User: The target is a Gfo/Idh/MocA-like oxidoreductase N-terminal domain-containing protein from a Chloroflexota bacterium.

Target sequence: MLNVVLIGVGAVSKSHISAWLKQENARVIGVADFFADRAEAAAKFLGAEKWSDDYRDLIDSDDVDAVDICVTEAAHVDVATDAENAGKHILVEKPISTTLQMLI

Starting antibody Fv, numbered sequentially along each chain: VH: QVQLQQSGAEVKKPGSSVKVSCKASGGTFSDRIMSWVRQAPGQGLEWMGGILVIYGITNYAQKFQGRVTITADESTSTAYMELSSLRSEDTAVYYCAQQSDDSPAFAYWGKGTLVTVSS VL: SYVLTQPPSASGTPGQRVAISCSGSNSNEAIRVAHWYQQLPGAAPKLLIYSNNNRPSGVPDRFSGSNSGTSASLAISRLQSEDEADYYCAAFSNSLKGPVFGGGTKVTVL

Structure prediction before any mutation:
């Protein structure tokens, strides 16, 4: 079971949210977005137990295996760098199912 | 406090469709999930699906996939559930429900809409 | 498939304690977070306990919940005649990617 944190729940994340609902070998355990109410709603929709307006609150946990980055290009490098420094896999490409097969 | 007002009871023939509405008041609609739960006479609660309102993303229980459509209209704070190809087994009370801010549990429930499917 | 199993019925006399269990059908998918709903005759369900052991405002403290890791439990202490209702557990199932309800327990007050 791959434990995933989703970072960014803006318009770009729509396809990712739908895809995570189809991935039986993965579980979204946390969601982050600058707008806390959006992070909370997406987390509840995906069955994640945690949400935050700051992704740094979520990505350092030992429970986290991978980070799905759905933020704008301007923020992407900082999030990816922090995820790499925390020792997490980074999921940035479509399709998610192909990326998960490579990690499993 | 969130209040959920549902449309009235309906009598339908087999093979037709029904569309039930659920209007929310007293809270933020767009940052919420509207869920639909049904209960056949003398039976338990059965989750049908829900919509993440802000993006219109739906999640349906496998049993209803292909027959159920859940939509939301942010301008009227109203969600809809449409169930097609009705059978007598679809006779049930249909509830809309929402989670509270503190929990994934359904804190707010509509009063239910009875849909009767009979020939 | 994933189901939550509850006893179909439970009973007690006024003043007694009644407990209702809820267990998952798959040992690889534990009930991490359980919720409980009360349904009075002819009424919509009402949230009774959320996130294992939390009571919403207005729910009497004679209702309590727990989760042992193998099953969740609802307890009704000091049973009263108005507690005669159906009680449902619920949890999010990762295998089904959605909420699941237990089959319900009819509590009878004798």
């Amino acid at each position: 079971m791959l434990n995933v944190v989703l970072i960014g729940v803006g318009a770009v994340s729509k396809s990712h949210i739908s895809a995570w609902l189809k991935q039986e070998n993965a579980r979204v355990i946390g969601v982050a977005d600058f707008f806390a109410d959006r992070a909370e709603a997406a987390a509840k929709f995906l069955g994640a137990e945690k949400w935050s307006d700051d992704y740094r609150d979520l990505i350092d946990s030992d429970d986290v295996d991978a980070v799905d980055i759905c933020v704008t290009e301007a923020a992407h490098v900082d999030v990816a760098t922090d995820a790499e420094n925390a020792g997490k896999h980074i999921l940035v490409e479509k399709p998610i199912s192909t990326t998960l097969q490579m990690l499993i | 406090q969130v209040q959920l007002q549902q449309s009235g009871a309906e009598v339908k023939k087999p093979g037709s469709s029904v569309k039930v509405s659920c209007k929310a008041s007293g809270g933020t609609f767009s940052d919420r999930i509207m869920s639909w739960v049904r209960q056949a006479p003398g039976q338990g609660l059965e989750w049908m699906g829900g919509i993440l309102v802000i993006y219109g993303i739906t999640n349906y229980a496998q049993k209803f996939q292909g027959r159920v459509t859940i939509t939301a209209d942010e301008s009227t704070s109203t969600a809809y559930m449409e169930l097609s190809s009705l059978r007598s087994e679809d006779t049930a009370v249909y509830y809309c429900a929402q989670q509270s801010d503190d929990s994934p549990a359904f804190a707010y429930w509509g009063k239910g809409t009875l849909v009767t499917v009979s020939s | 498939s994933y189901v939550l199993t509850q006893p179909p019925s439970a009973s007690g006399t006024p003043g007694q304690r009644v407990a209702i269990s809820c267990s998952g059908s798959n040992s690889n998918e534990a009930i991490r977070v359980a919720h409980w709903y009360q349904q009075l005759p002819g009424a919509a369900p009402k949230l009774l306990i959320y996130s294992n052991n939390n009571r919403p405002s207005g729910v009497p403290d004679r209702f309590s919940g727990s989760n042992s890791g193998t099953s969740a439990s609802l307890a009704i202490s000091r049973l009263q005649s108005e507690d005669e209702a159906d009680y449902y557990c619920a949890a999010f199932s990762n295998s089904l990617k959605g909420p699941v309800f237990g089959g319900g327990t009819k509590v009878t007050v004798l």

All structures and binding effects here are predictions from modelled interfaces, not measurements.

What does H:D31A + H:L52I do? H: and L: mark the antibody's heavy and light chains, and unprefixed residues are the target's.

Expert: H:Asp31 lies against the like-charged Asp37, and H:Leu52 touches Ala41 and Phe45. Predicted affinity holds steady. Alanine still meets Asp37, while isoleucine keeps only Phe45, so relief of repulsion may offset lost packing. The starting design remains the template, the best so far, on which variants are built.

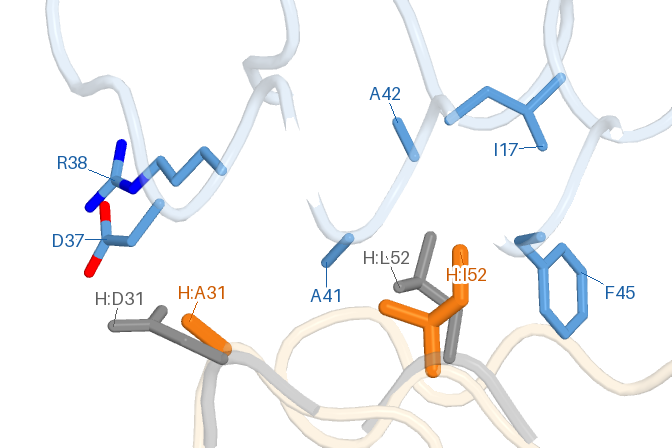
H:D31A + H:L52I near Asp37, Ala41 and Phe45, with old side chains gray, new ones orange and target residues blue. The close-ups each come from a single predicted structure, whose polar contacts are dashed; the text follows the consensus of the predictions, so the two can differ.

User: What about H:Y55D + L:F92K?

Expert: H:Tyr55, in CDR-H2, rests on Val9, Gly10 and Lys14 and hydrogen-bonds to the Val9 backbone. L:Phe92, in CDR-L3, covers Leu46 and Gly47. Predicted affinity falls sharply, and no reliable binding pose emerges. Putting charges on largely nonpolar patches is probably costly, though either swap could be responsible.

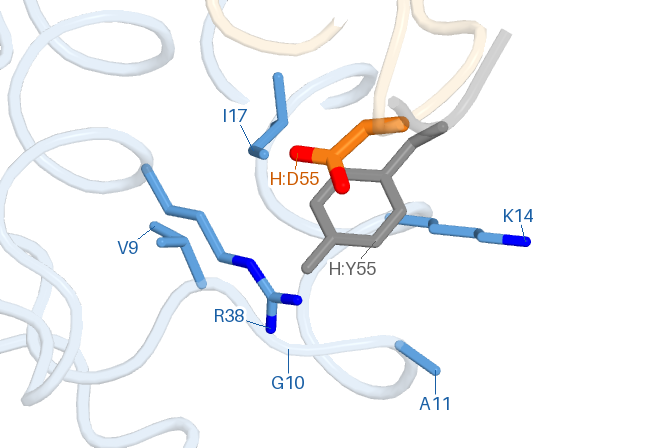
H:Y55D near Val9, Gly10 and Lys14, overlaid on the template's pose.

User: And H:I54V + H:I57V?

Expert: H:Ile54 leans on Arg38, and H:Ile57 on Lys14, Ile17 and Phe45. Predicted affinity barely moves. H:Val54 only grazes Arg38, and H:Val57 loses Ile17 but keeps the other two. Slightly smaller nonpolar side chains apparently suffice.

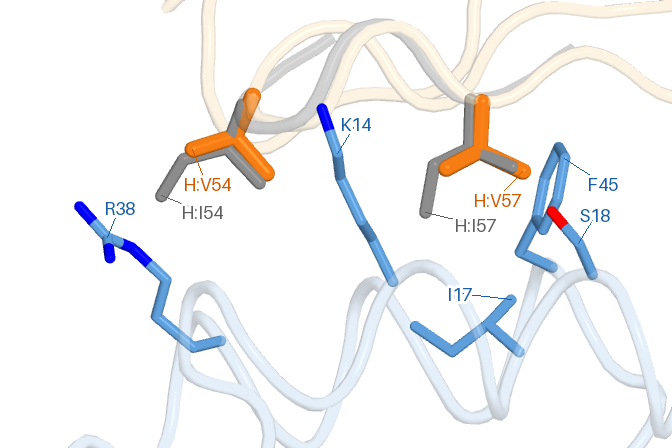
H:I54V + H:I57V beside Arg38, Lys14, Ile17 and Phe45.

User: How does H:L52F + H:D101N fare?

Expert: H:Leu52 sits on Ala41 and Phe45, while H:Asp101 in CDR-H3 is near the like-charged Glu40. The pair leaves predicted affinity about level. The ring adds Val9 and Ala42, and asparagine removes the repulsion but makes only glancing contacts. Why this yields no gain is unclear.

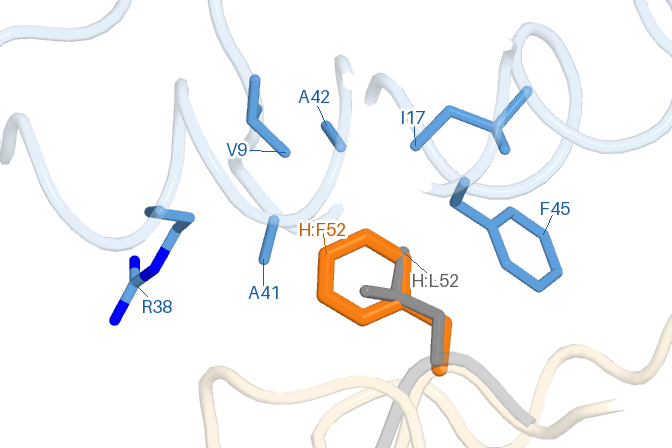
H:L52F among Val9, Ala41, Ala42 and Phe45.

User: What happens with H:I54F + L:F92L?

Expert: H:Ile54 contacts Arg38, and L:Phe92 lies over Leu46 and Gly47. There is a steep fall in predicted affinity, with no dependable pose. A ring might crowd Arg38, or leucine might cover its patch poorly; the pair cannot separate these.

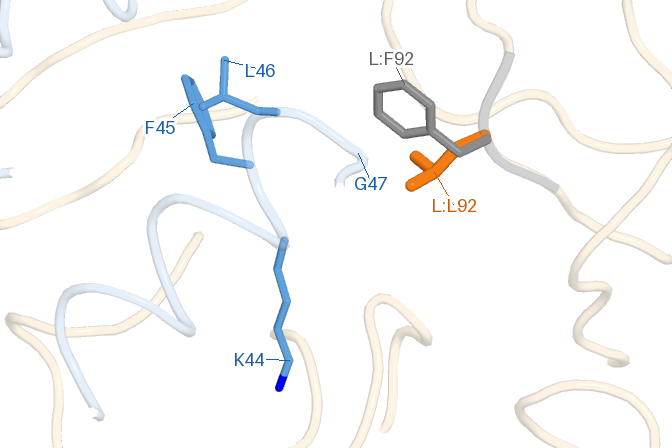
L:F92L beside Leu46 and Gly47.

User: What about H:Y55F + H:Q99D?

Expert: H:Tyr55 meets Val9, Gly10 and Lys14, with its hydrogen bond to the Val9 backbone, while H:Gln99 in CDR-H3 just brushes Lys44. Predicted affinity rises, and this becomes the template. H:Phe55 gives up the hydrogen bond but keeps the packing and adds Ile17. H:Asp99 forms a salt bridge with Lys44. Better nonpolar coverage and charge pairing could each contribute.

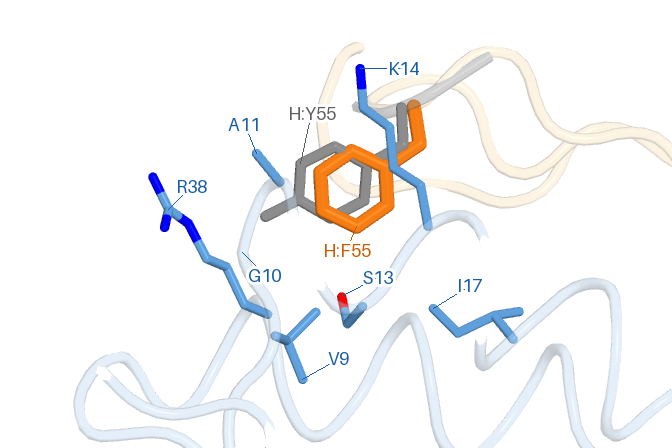
H:Y55F among Val9, Gly10, Lys14 and Ile17.

User: And L:F92D?

Expert: The ring being replaced covers Leu46 and Gly47. Predicted affinity falls heavily, and the model finds no convincing pose. Aspartate probably fails to supply the broad nonpolar face this patch favors.

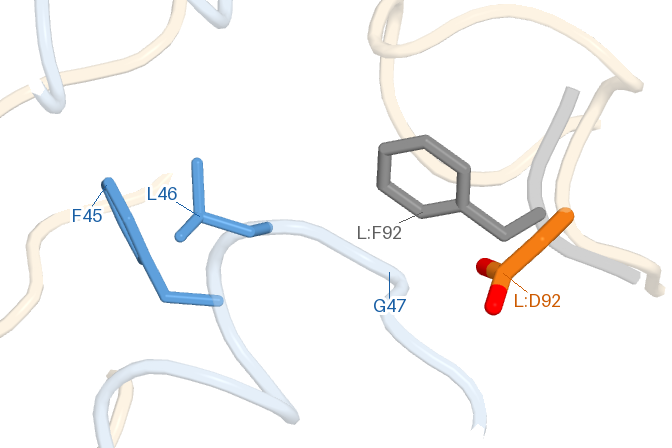
L:F92D next to Leu46 and Gly47.

User: What does H:D102S + L:R32N do?

Expert: H:Asp102 hardly reaches Glu40. L:Arg32, in CDR-L1, forms a salt bridge with Glu49 but also lies against the positive Arg27. Predicted affinity is essentially unchanged. Serine has no lasting contact, L:Asn32 hydrogen-bonds to Glu49, and L:Val33 loses touch with Glu49. Removing an attraction and a repulsion together may roughly cancel.

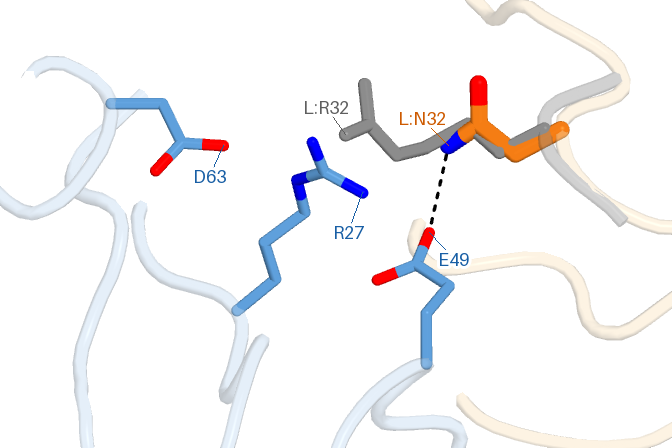
L:R32N near Arg27 and Glu49.

User: How about L:K97R?

Expert: L:Lys97, in CDR-L3, rests on Leu21 and hydrogen-bonds to the backbones of Gln23 and Ala26. Predicted affinity falls. Arginine loses both bonds, instead bonding to the Leu21 backbone and touching Leu21 and Lys22. The charge is the same, so lysine's compact tip likely fits those backbone oxygens better.

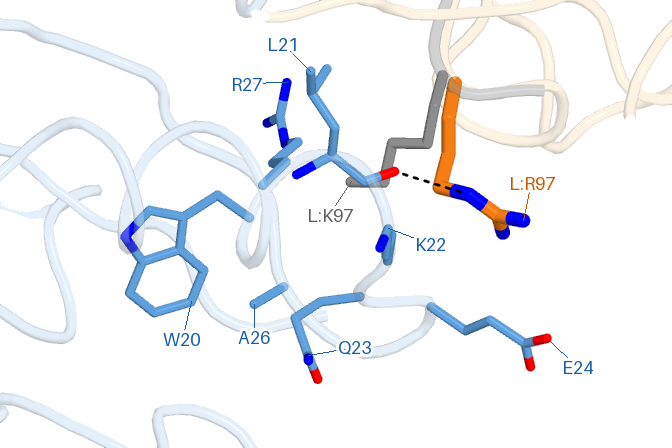
L:K97R near Leu21, Lys22, Gln23 and Ala26.

User: And H:L52I + H:I57Q?

Expert: Both old residues touch Phe45, with H:Leu52 also on Ala41 and H:Ile57 on Lys14 and Ile17. A large fall in predicted affinity follows, leaving no trustworthy pose. H:L52I was tolerated in another pairing, so suspicion rests on the polar glutamine, at a site that accepted valine. Neither swap is isolated, however.

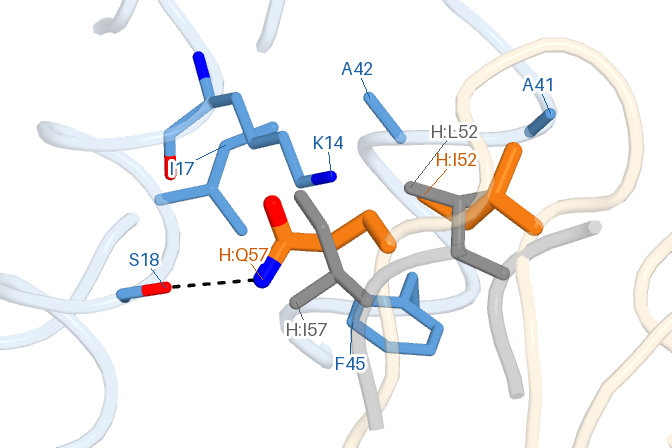
H:L52I + H:I57Q around Lys14, Ile17, Ala41 and Phe45.

User: What comes of H:D31N + H:P104V?

Expert: H:Asp31, in CDR-H1, is near the negative Asp37, and H:Pro104, in CDR-H3, touches Lys44. Predicted affinity stays about the same. Asparagine rests against Asp37 and hydrogen-bonds to it, while valine keeps the Lys44 contact. These contacts look favorable and do not explain the flat result.

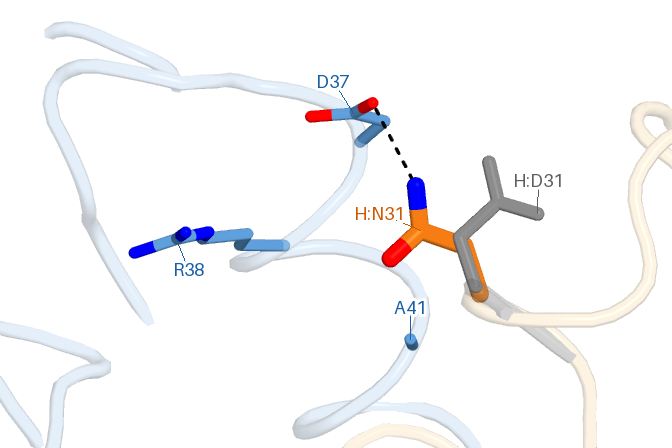
H:D31N near Asp37, Arg38 and Ala41.

User: And H:D31N alone?

Expert: Again the old aspartate faces the like charge of Asp37. Predicted affinity rises, making this the template. H:Asn31 packs and hydrogen-bonds with Asp37, and H:Ile54 regains contact with Arg38. Trading repulsion for a hydrogen bond plausibly helps, and H:P104V may have masked that benefit.

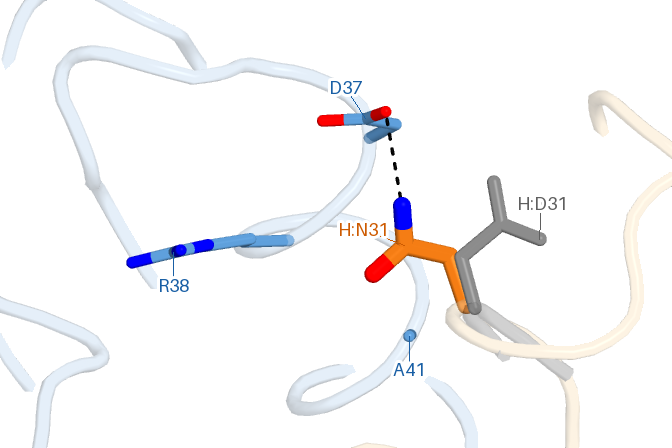
H:D31N beside Asp37 and Arg38.

User: What about H:N31S + H:S103F?

Expert: H:Asn31 bonds to Asp37, and H:Ser103 bonds to Lys44 through its backbone. Little changes in predicted affinity. H:Ser31 only skims Asp37 and Ala41, and H:Pro104 loses Lys44, but H:Phe103 keeps the backbone bond, which needs no particular side chain. Being uncharged may matter more at H:31 than the hydrogen bond, though the second swap clouds this.

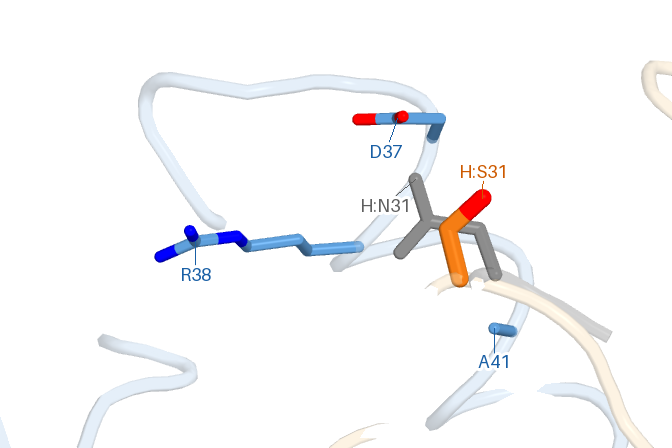
H:N31S near Asp37 and Ala41.

User: How does H:I33T + H:D99Q do?

Expert: H:Ile33, in CDR-H1, touches Lys44 and Phe45, and H:Asp99 makes the salt bridge to Lys44. Predicted affinity falls. Threonine keeps only Phe45, glutamine touches Lys44 without pairing its charge, and H:Pro104 slips off it. A looser hold on Lys44 is the likely cause, with neither swap singled out.

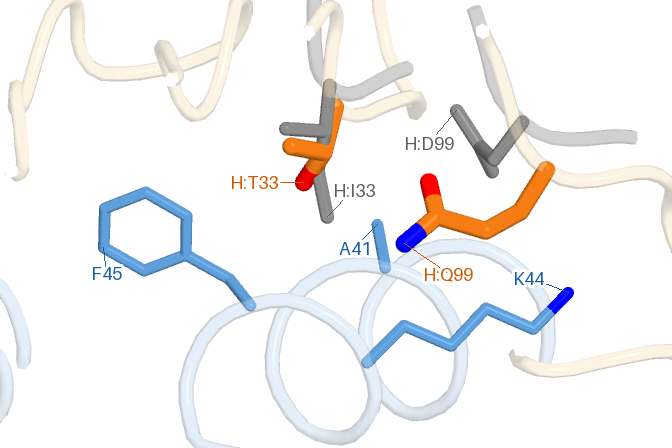
H:I33T + H:D99Q next to Lys44 and Phe45.

User: And L:N94S?

Expert: L:Asn94, in CDR-L3, lies on Arg27 and hydrogen-bonds to the Ala26 backbone. Predicted affinity shows no clear shift. Serine drops the bond and scarcely meets Arg27, and L:Val33 loses Glu49, suggesting these contacts contribute little.

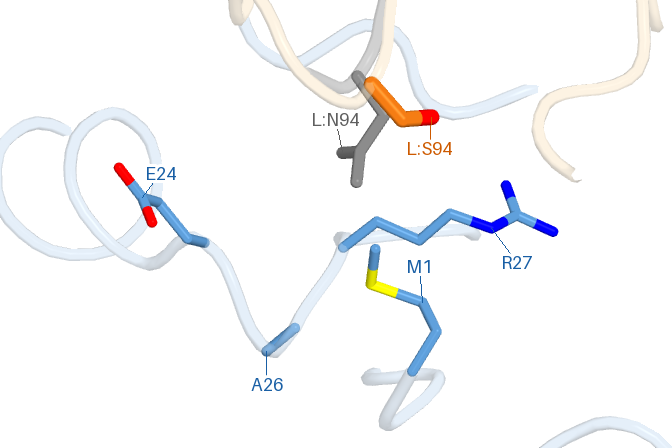
L:N94S beside Ala26 and Arg27.

User: What does H:L52F do by itself?

Expert: The leucine contacts Ala41 and Phe45. Here predicted affinity falls. The ring adds Ala42, but H:Asn31 stops packing against Asp37 and H:Ile54 against Arg38. Its bulk may displace those neighbors. The earlier level result involved H:D101N and a different template, either of which could have hidden the cost.

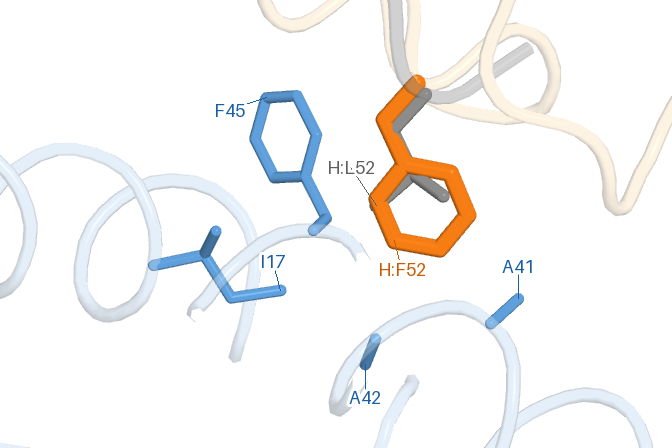
H:L52F against Ala41, Ala42 and Phe45.

User: And L:F92L by itself?

Expert: L:Phe92 spans Leu46 and Gly47. Predicted affinity falls a long way. Leucine makes no stable target contact, and H:Asp102 loses a backbone bond to Glu40. Nonpolar character alone seems insufficient: glycine has no side chain, so a broad, flat ring may be needed to lie against it. This swap could also account for the fall with H:I54F + L:F92L.

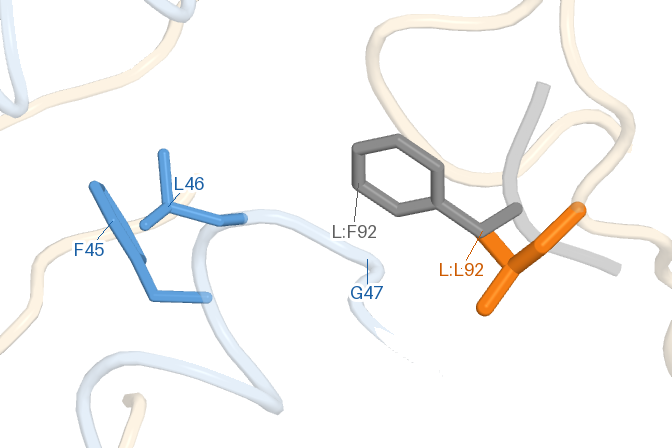
L:F92L near Phe45, Leu46 and Gly47.

User: What about H:P104N?

Expert: The proline touches Lys44. Predicted affinity remains much as it was. Asparagine keeps that contact, so proline's ring appears dispensable.

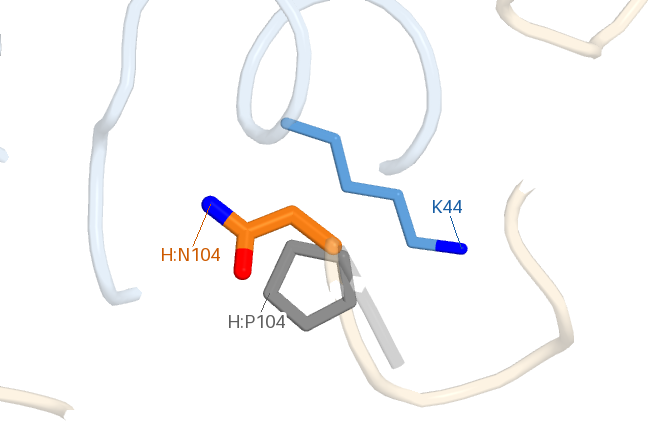
H:P104N beside Lys44.

User: Which design is best overall, and what does this target want?

Expert: The best carries H:D31N + H:Y55F + H:Q99D, with a confidently modelled interface and predicted affinity far above the start.

Its sequence: VH: QVQLQQSGAEVKKPGSSVKVSCKASGGTFSNRIMSWVRQAPGQGLEWMGGILVIFGITNYAQKFQGRVTITADESTSTAYMELSSLRSEDTAVYYCAQDSDDSPAFAYWGKGTLVTVSS VL: SYVLTQPPSASGTPGQRVAISCSGSNSNEAIRVAHWYQQLPGAAPKLLIYSNNNRPSGVPDRFSGSNSGTSASLAISRLQSEDEADYYCAAFSNSLKGPVFGGGTKVTVL

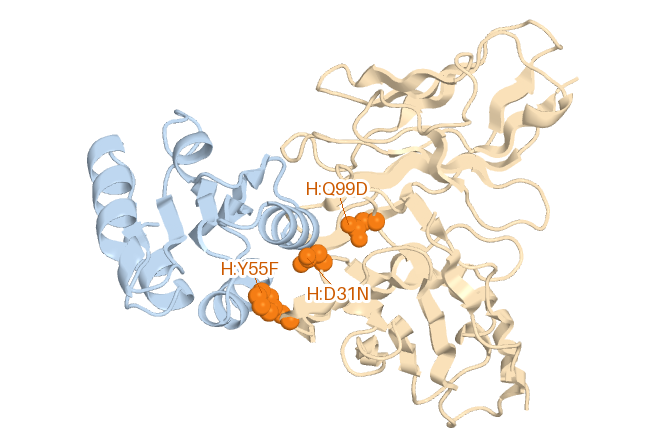
The whole final complex, target pale blue and binder pale orange, with side chains that differ from the start as orange spheres.

The predictions favor phenylalanine at L:92 over Leu46 and Gly47, since every variant replacing it fares far worse. Around Phe45, Ile17 and Val9 they favor nonpolar side chains of fitting size: leucine at H:52, isoleucine or valine at H:57, and isoleucine at H:33 and phenylalanine at H:55, though these last three positions change only in pairs.

Among polar contacts, they favor aspartate at H:99 opposite Lys44 (also tested only in pairs), a neutral asparagine at H:31 facing Asp37, and lysine at L:97 for the Gln23 and Ala26 backbones. L:94 and H:104 appear more forgiving.

They argue against charged or polar groups on the nonpolar patches, a negative charge facing Asp37, extra bulk at H:52, and arginine at L:97.